Editing a nanobody against an Escherichia coli endonuclease

Our target is an uncharacterized endonuclease from Escherichia coli O157:H7: DIHGRVVRVLDGDTIEVMDSRKAVRIRLVNIDAPEKKQDYGRWSTDMMKSLVAGKTVTVTYFQRDRYGRMLGQVYAPDGMNVNQFMVRAGAAWVYEQYNTDPVLPVLQNEARQQKRGLWSDADPVPPWIWRHRK

We start from this nanobody, numbered sequentially rather than by an antibody scheme: QVQLVESGGGLVQAGGSLRLSCAASGFTFRILQMGWYRQAPGKQRELVAAITNLGSIKYADFVEGRFTISRGNAKNTVYLQMNSLSVEDTAVYYCATIALSVSGGLYDYWGQGTQVTVSS

Predicted starting complex, target first:
Amino acid sequence: DIHGRVVRVLDGDTIEVMDSRKAVRIRLVNIDAPEKKQDYGRWSTDMMKSLVAGKTVTVTYFQRDRYGRMLGQVYAPDGMNVNQFMVRAGAAWVYEQYNTDPVLPVLQNEARQQKRGLWSDADPVPPWIWRHRK
Amino acid sequence: QVQLVESGGGLVQAGGSLRLSCAASGFTFRILQMGWYRQAPGKQRELVAAITNLGSIKYADFVEGRFTISRGNAKNTVYLQMNSLSVEDTAVYYCATIALSVSGGLYDYWGQGTQVTVSS
């Protein structure tokens, strides 16, 4: 596990955490946040900042994606599962093709039914679709 | 645990303006987002505008620059300045929050709604 202070929030699914004397870039596993220039991108980033910026977090479940990014589950100081919270708040999508957390689809449906965050849009576009339109 | 008190609704002529306000009070929560939704008769509730605790703003497309959401000096207050109103804006307007409790739970809080009626 990594226990360290969040030193940067890059977007709604990517943060940098101080591990000893090195900043390590962590991609939140199982979720996909809207891109910075995508609708709700800044909103999603604000949500992540509100949860973790400047705080000491615990990162578990280390693996790398096909781009070499370190994937993890992030826990706030109070034990909150940040990956799950981002989905529950409508700040990120479940990446269903590779999802390993059966709770996430339930939380996404709750967010959709309550029209939270990105689900308040009538026709939201998943980030993986948005990225490939270019 | 959080109470939302809306004010500022009423009857206005088409082309006119109204300013809605919403104040949150009650038990201490971290309010992550405040915003306005509306519901016209026979329609589903829809987002009008929202602002995060860090200042990012989202407007619904139908706003078309006519409305402005802002926060008051008290961080638990939000305003909606509505200009160039038309009959299609007639609805009950609800203040809503997304809040984080001290125990880490996510809560949606809603006000009772304030009626906005735009006459032609």

Every structure here, and every verdict on binding, is computed rather than measured.

Our first trial examines L to H at position 54, in the binder's CDR2, where leucine rests against the target's D46 and K49. Predicted binding is greatly diminished. The edited nanobody cannot be placed reliably on the target, so we have no contacts to explain why. The starting design remains the parent sequence, the one we build on.

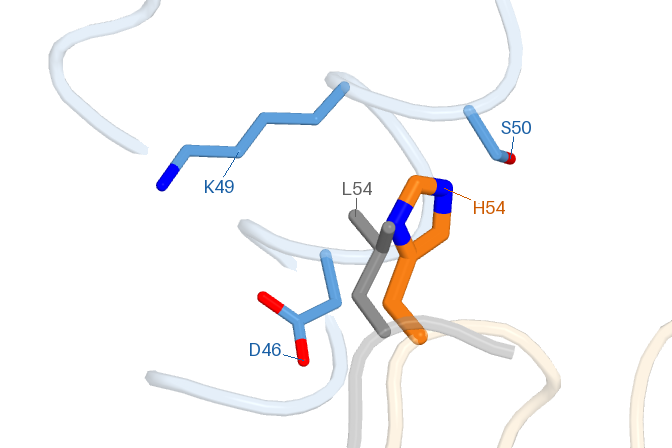
L to H at position 54 beside target D46, K49 and S50, with the old side chain gray, the new one orange and target residues blue. In every panel, a dashed line is a polar contact in that particular model; some don't hold up in repeat predictions, and the text doesn't count them.

Next come two edits together: F to S at position 29 in CDR1, and L to F at position 106 in CDR3. F29 has no lasting contact, while L106 lies against target F85, R88, A89 and R116. The predicted effect is strongly favorable, and both edits enter the parent sequence. S29 also makes no lasting contact, and F106 keeps the same partners. Elsewhere, binder A50 meets target W43, binder I98 meets target A89, and the binder's G104 backbone hydrogen-bonds to target D78. The ring may fill its site better, but we cannot credit either edit alone.

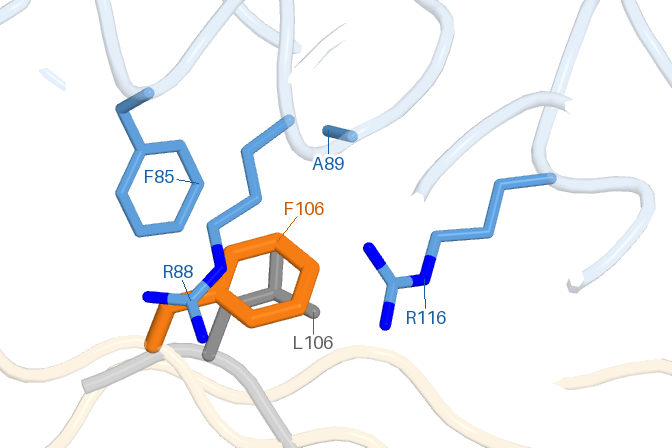
L to F at position 106, with target F85, R88, A89 and R116.

Now take S to G at position 101, where the CDR3 serine has no consistent partner. According to the model, binding increases slightly, so we keep glycine. It only grazes target D78, so the benefit may come from a backbone that bends more easily.

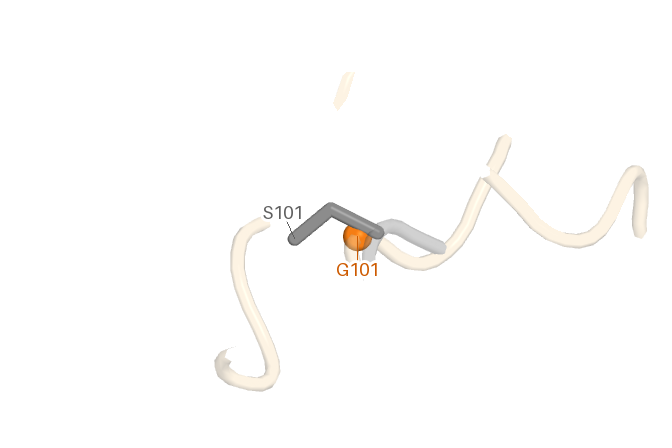
S to G at position 101, with no target residue close enough to show.

Here we examine S to R at position 56 in CDR2. Serine hydrogen-bonds to target R42 and D46 and leans on R42 and W43. Predicted binding is diminished, and serine stays. Arginine forms a salt bridge with D46 but brings its positive charge close to R42. Binder T52 also loses target D46, and binder L54 loses target K49. Repulsion and crowding probably outweigh the new bridge.

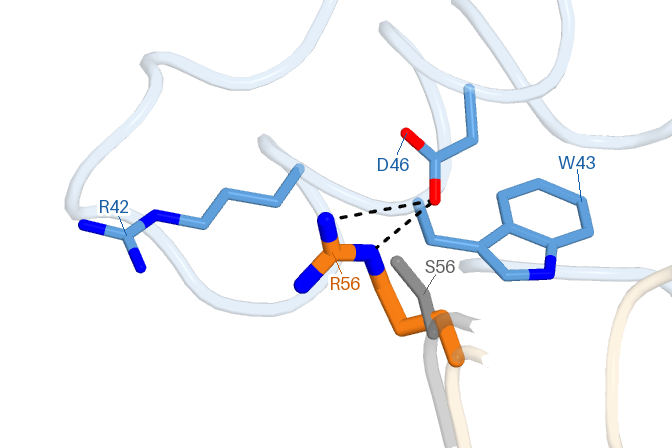
S to R at position 56, with target R42, W43 and D46.

What about S to R at position 103, a CDR3 residue that just brushes target D78? The predicted effect is neutral, and the parent sequence stands. Arginine likewise only brushes D78, apparently too loosely for the opposite charges to help. Binder R45 gains a hydrogen bond to target Q114, without evident benefit.

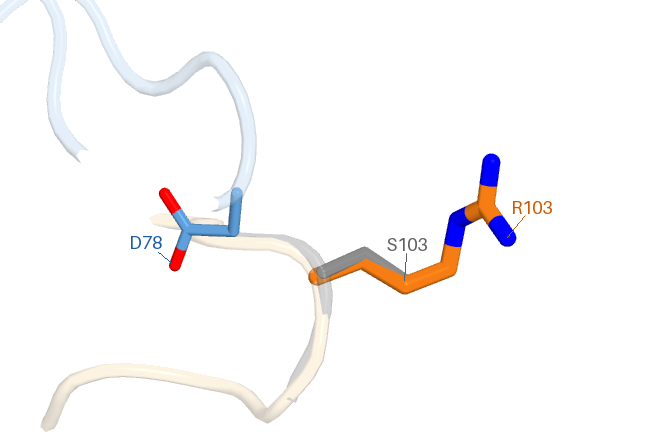
S to R at position 103, with target D78.

Staying in CDR3, we try L to V at position 100, where leucine contacts target F85. The model indicates a slight increase in binding, and valine is carried forward. It touches both M80 and F85 on the target, although binder G104 loses its backbone bond to target D78. The shorter, branched side chain may sit more comfortably on this hydrophobic patch.

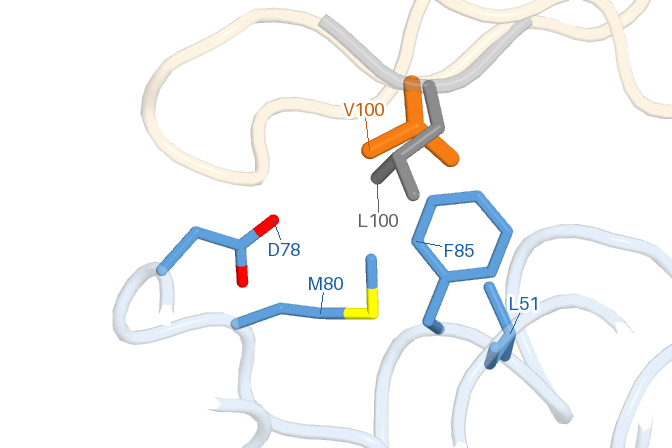
L to V at position 100, with target L51, D78, M80 and F85.

This trial pairs S to D at position 103 with F to V at position 106. Serine skims target D78, and phenylalanine sits among target F85, R88, A89 and R116. Predicted binding is sharply diminished, and we keep neither. V106 retains those partners, D103 has no stable contact, and binder Y37, L47 and A50 lose interactions with target K115, S120 and W43, respectively. Valine may underfill the site, or aspartate may be repelled by D78; this pair cannot tell us which.

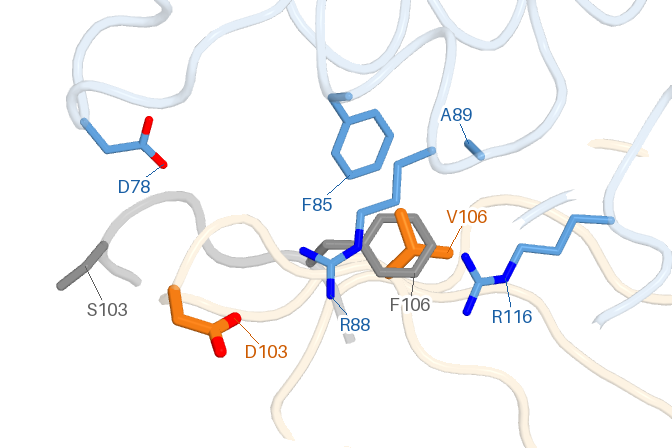
F to V at position 106 and S to D at position 103, with target D78, F85, R88, A89 and R116.

Consider G to K at position 101, where glycine grazes target D78. The computed effect is unfavorable for binding, so glycine remains. Lysine finds no steady partner, despite that nearby acid. With glycine also edging out serine, we can infer that this position has more to do with loop shape than with direct contact.

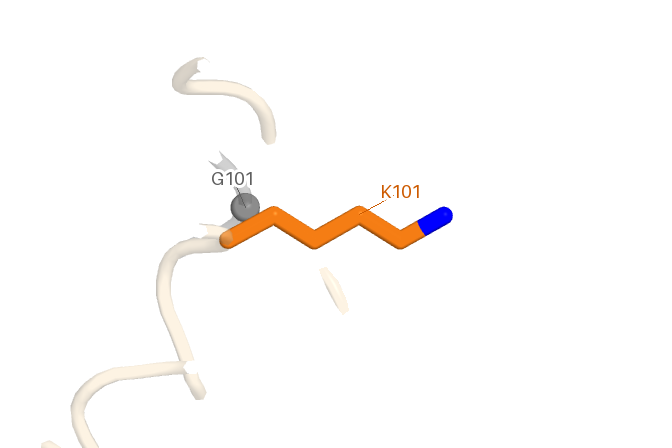
G to K at position 101, with no target residue close enough to show.

We return to CDR2 for L to N at position 54, replacing the leucine against target D46 and K49. In the model, binding decreases, and we keep leucine. Asparagine hydrogen-bonds to target S50 and the D46 backbone but gives up K49. Meanwhile binder R30, Q33 and T52 lose hydrogen bonds to target S50, W43 and D46, respectively. The new bonds seem to come at the expense of existing ones.

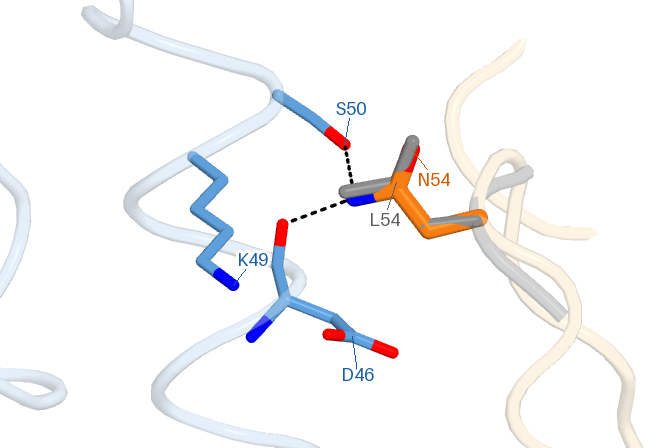
L to N at position 54, with target D46, K49 and S50.

Now we examine F to W at position 106, the ring surrounded by target F85, R88, A89 and R116. Predicted binding is greatly diminished, so phenylalanine stays. Tryptophan touches the same residues, and binder L32 and S56 gain contacts. However, binder Y37 loses its bond to the target's K115 backbone, and binder A50 and K58 come off target W43. The larger ring plausibly shifts the whole nanobody.

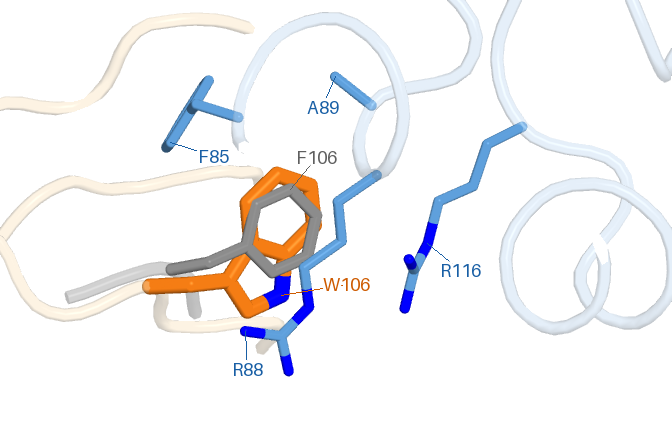
F to W at position 106, with target F85, R88, A89 and R116.

Next is V to I at position 100, where valine meets target M80 and F85. The expected effect on binding is neutral, and valine is retained. Isoleucine holds F85 but not M80, while binder Q33, A50 and K58 lose interactions with target W43. Despite those losses, the site appears to tolerate an extra carbon.

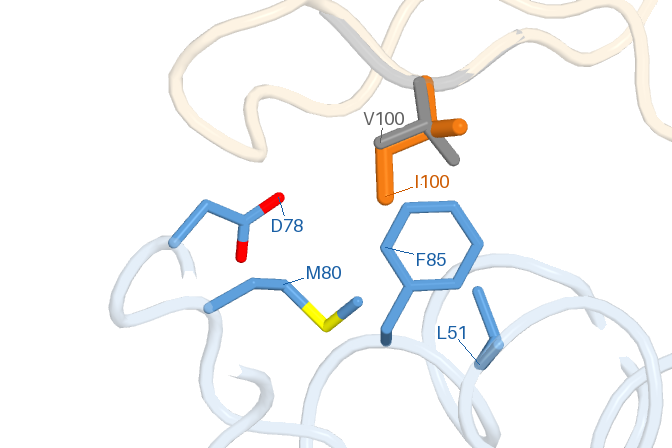
V to I at position 100, with target L51, D78, M80 and F85.

We now repeat L to H at position 54 on the current parent sequence, whose leucine still contacts target D46 and K49. According to the model, binding is essentially unaffected, and leucine stays. Histidine keeps both partners and hydrogen-bonds to target S50, though some contacts with target W43 disappear. Compare that with our first trial: the cost of an edit evidently can depend on the surrounding sequence.

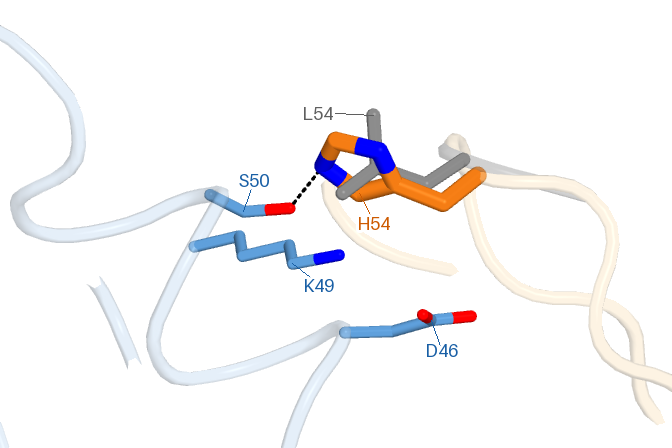
L to H at position 54, with target D46, K49 and S50.

Over in CDR1, we examine L to M at position 32. Leucine nestles against target M47 and F85. Predicted binding is about the same, so the edit is set aside. Methionine keeps M47 and trades F85 for target S50 and L51. Elsewhere, hydrogen bonds to target Q114 and D78 appear as packing on W43 thins, and these changes may cancel.

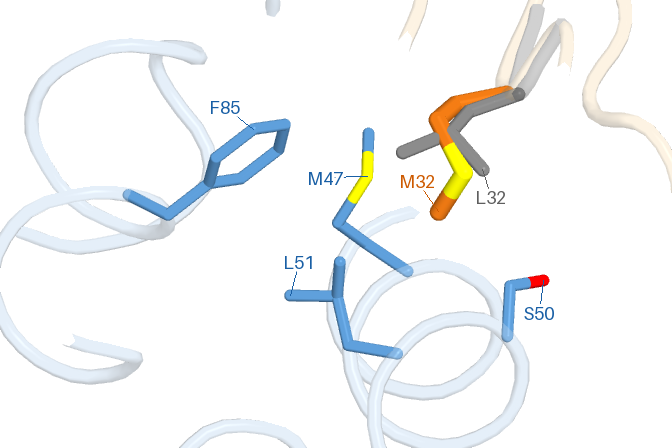
L to M at position 32, with target M47, S50, L51 and F85.

How about L to Y at position 54, again replacing the leucine on target D46 and K49? The predicted effect is neutral, leaving the parent sequence unchanged. Tyrosine covers both and reaches target S50, while binder N53 loses its bond to S50 and binder A50 and K58 leave target W43. Preserving the K49 contact may be what separates tyrosine from asparagine.

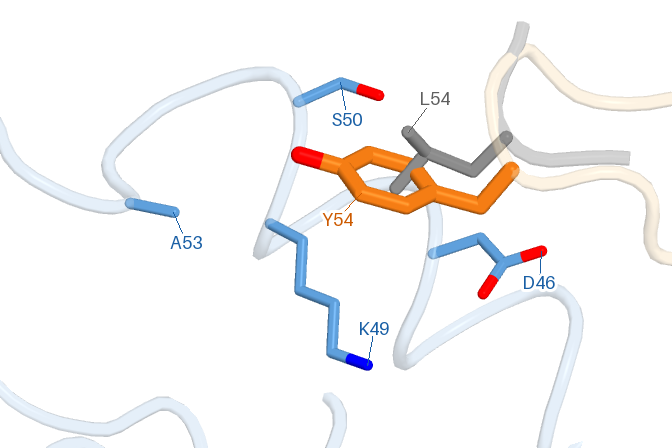
L to Y at position 54, with target D46, K49, S50 and A53.

Nearby in CDR2, we try T to M at position 52. Threonine touches target W43 and D46 and hydrogen-bonds to the latter. The model has binding increasing slightly, and methionine joins the parent sequence. That bond goes, but methionine keeps both neighbors and extends to target M47. Binder Q44 gains a hydrogen bond to target K115, while binder Q33 and the S56 backbone lose theirs. Broader hydrophobic packing probably just outweighs the losses.

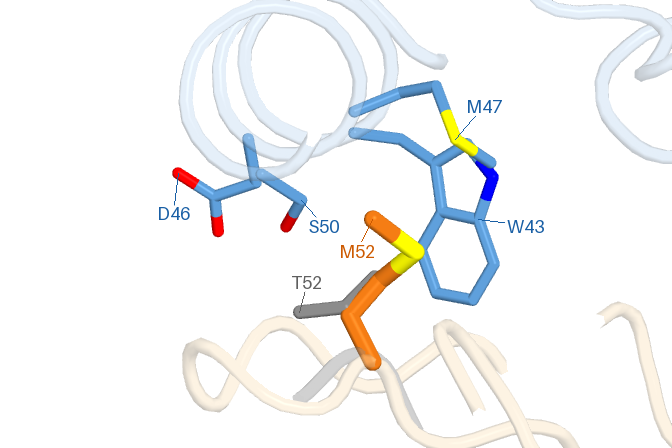
T to M at position 52, with target W43, D46, M47 and S50.

Here we examine V to F at position 100, with valine lying on target M80 and F85. Modelled binding is diminished, and we keep valine. Phenylalanine adds target L51 and D78, but binder L32 loses target M47 and binder Q44 loses its bond to target K115. The ring touches more, yet likely crowds its neighbors.

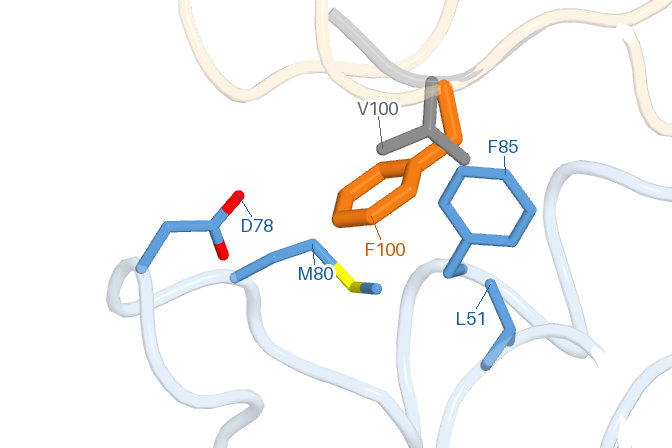
V to F at position 100, with target L51, D78, M80 and F85.

Now consider M to W at position 52, where methionine spans target W43, D46 and M47. The predicted effect is unfavorable, so methionine stays. Tryptophan loses D46, binder Q33 and S56 stop packing against target W43, and binder K58 loses its salt bridge to target D39. A rigid, bulky ring probably cannot settle where a flexible chain can.

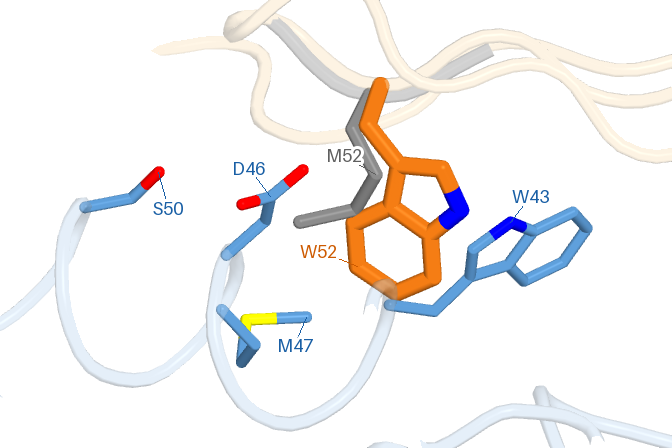
M to W at position 52, with target W43, D46, M47 and S50.

Our best design therefore carries S29, M52, V100, G101 and F106. It has a confidently modelled interface and is predicted to bind far better than the starting nanobody: QVQLVESGGGLVQAGGSLRLSCAASGFTSRILQMGWYRQAPGKQRELVAAIMNLGSIKYADFVEGRFTISRGNAKNTVYLQMNSLSVEDTAVYYCATIAVGVSGGFYDYWGQGTQVTVSS

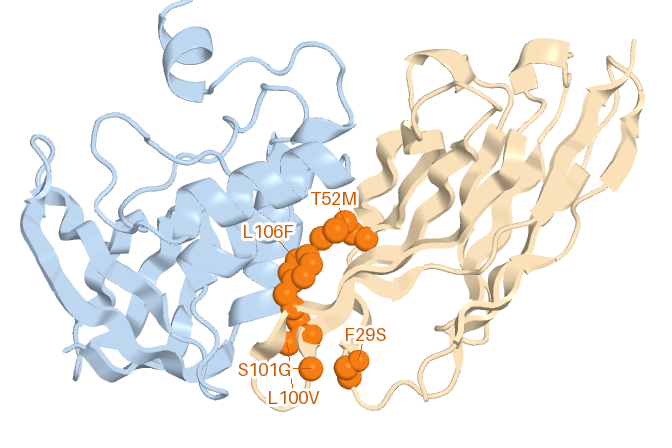
The final complex, with the target pale blue, the binder pale orange and the edited side chains as orange spheres.

So what does this target want? The predictions favor hydrophobic side chains of a fitting size on two patches. Around target F85, they favor valine or isoleucine at binder position 100 and phenylalanine at 106, though the latter's gain came alongside S29. Against target W43, D46 and M47, they slightly favor methionine at binder position 52.

Around those patches, they prefer small binder residues, serine at 56 and glycine at 101. Position 54 suits leucine, with histidine and tyrosine tolerated in a later parent sequence. The favored design also keeps salt bridges from binder K58 to target D39 and binder D108 to target R116, along with the bond from framework Y37 to the target's K115 backbone.

The predictions discourage oversized rings, meaning tryptophan at binder position 52 or 106 and phenylalanine at 100. They also discourage arginine at 56, lysine at 101, asparagine at 54, and valine at 106 paired with aspartate at 103. When an edit gains a contact, check what its neighbors give up.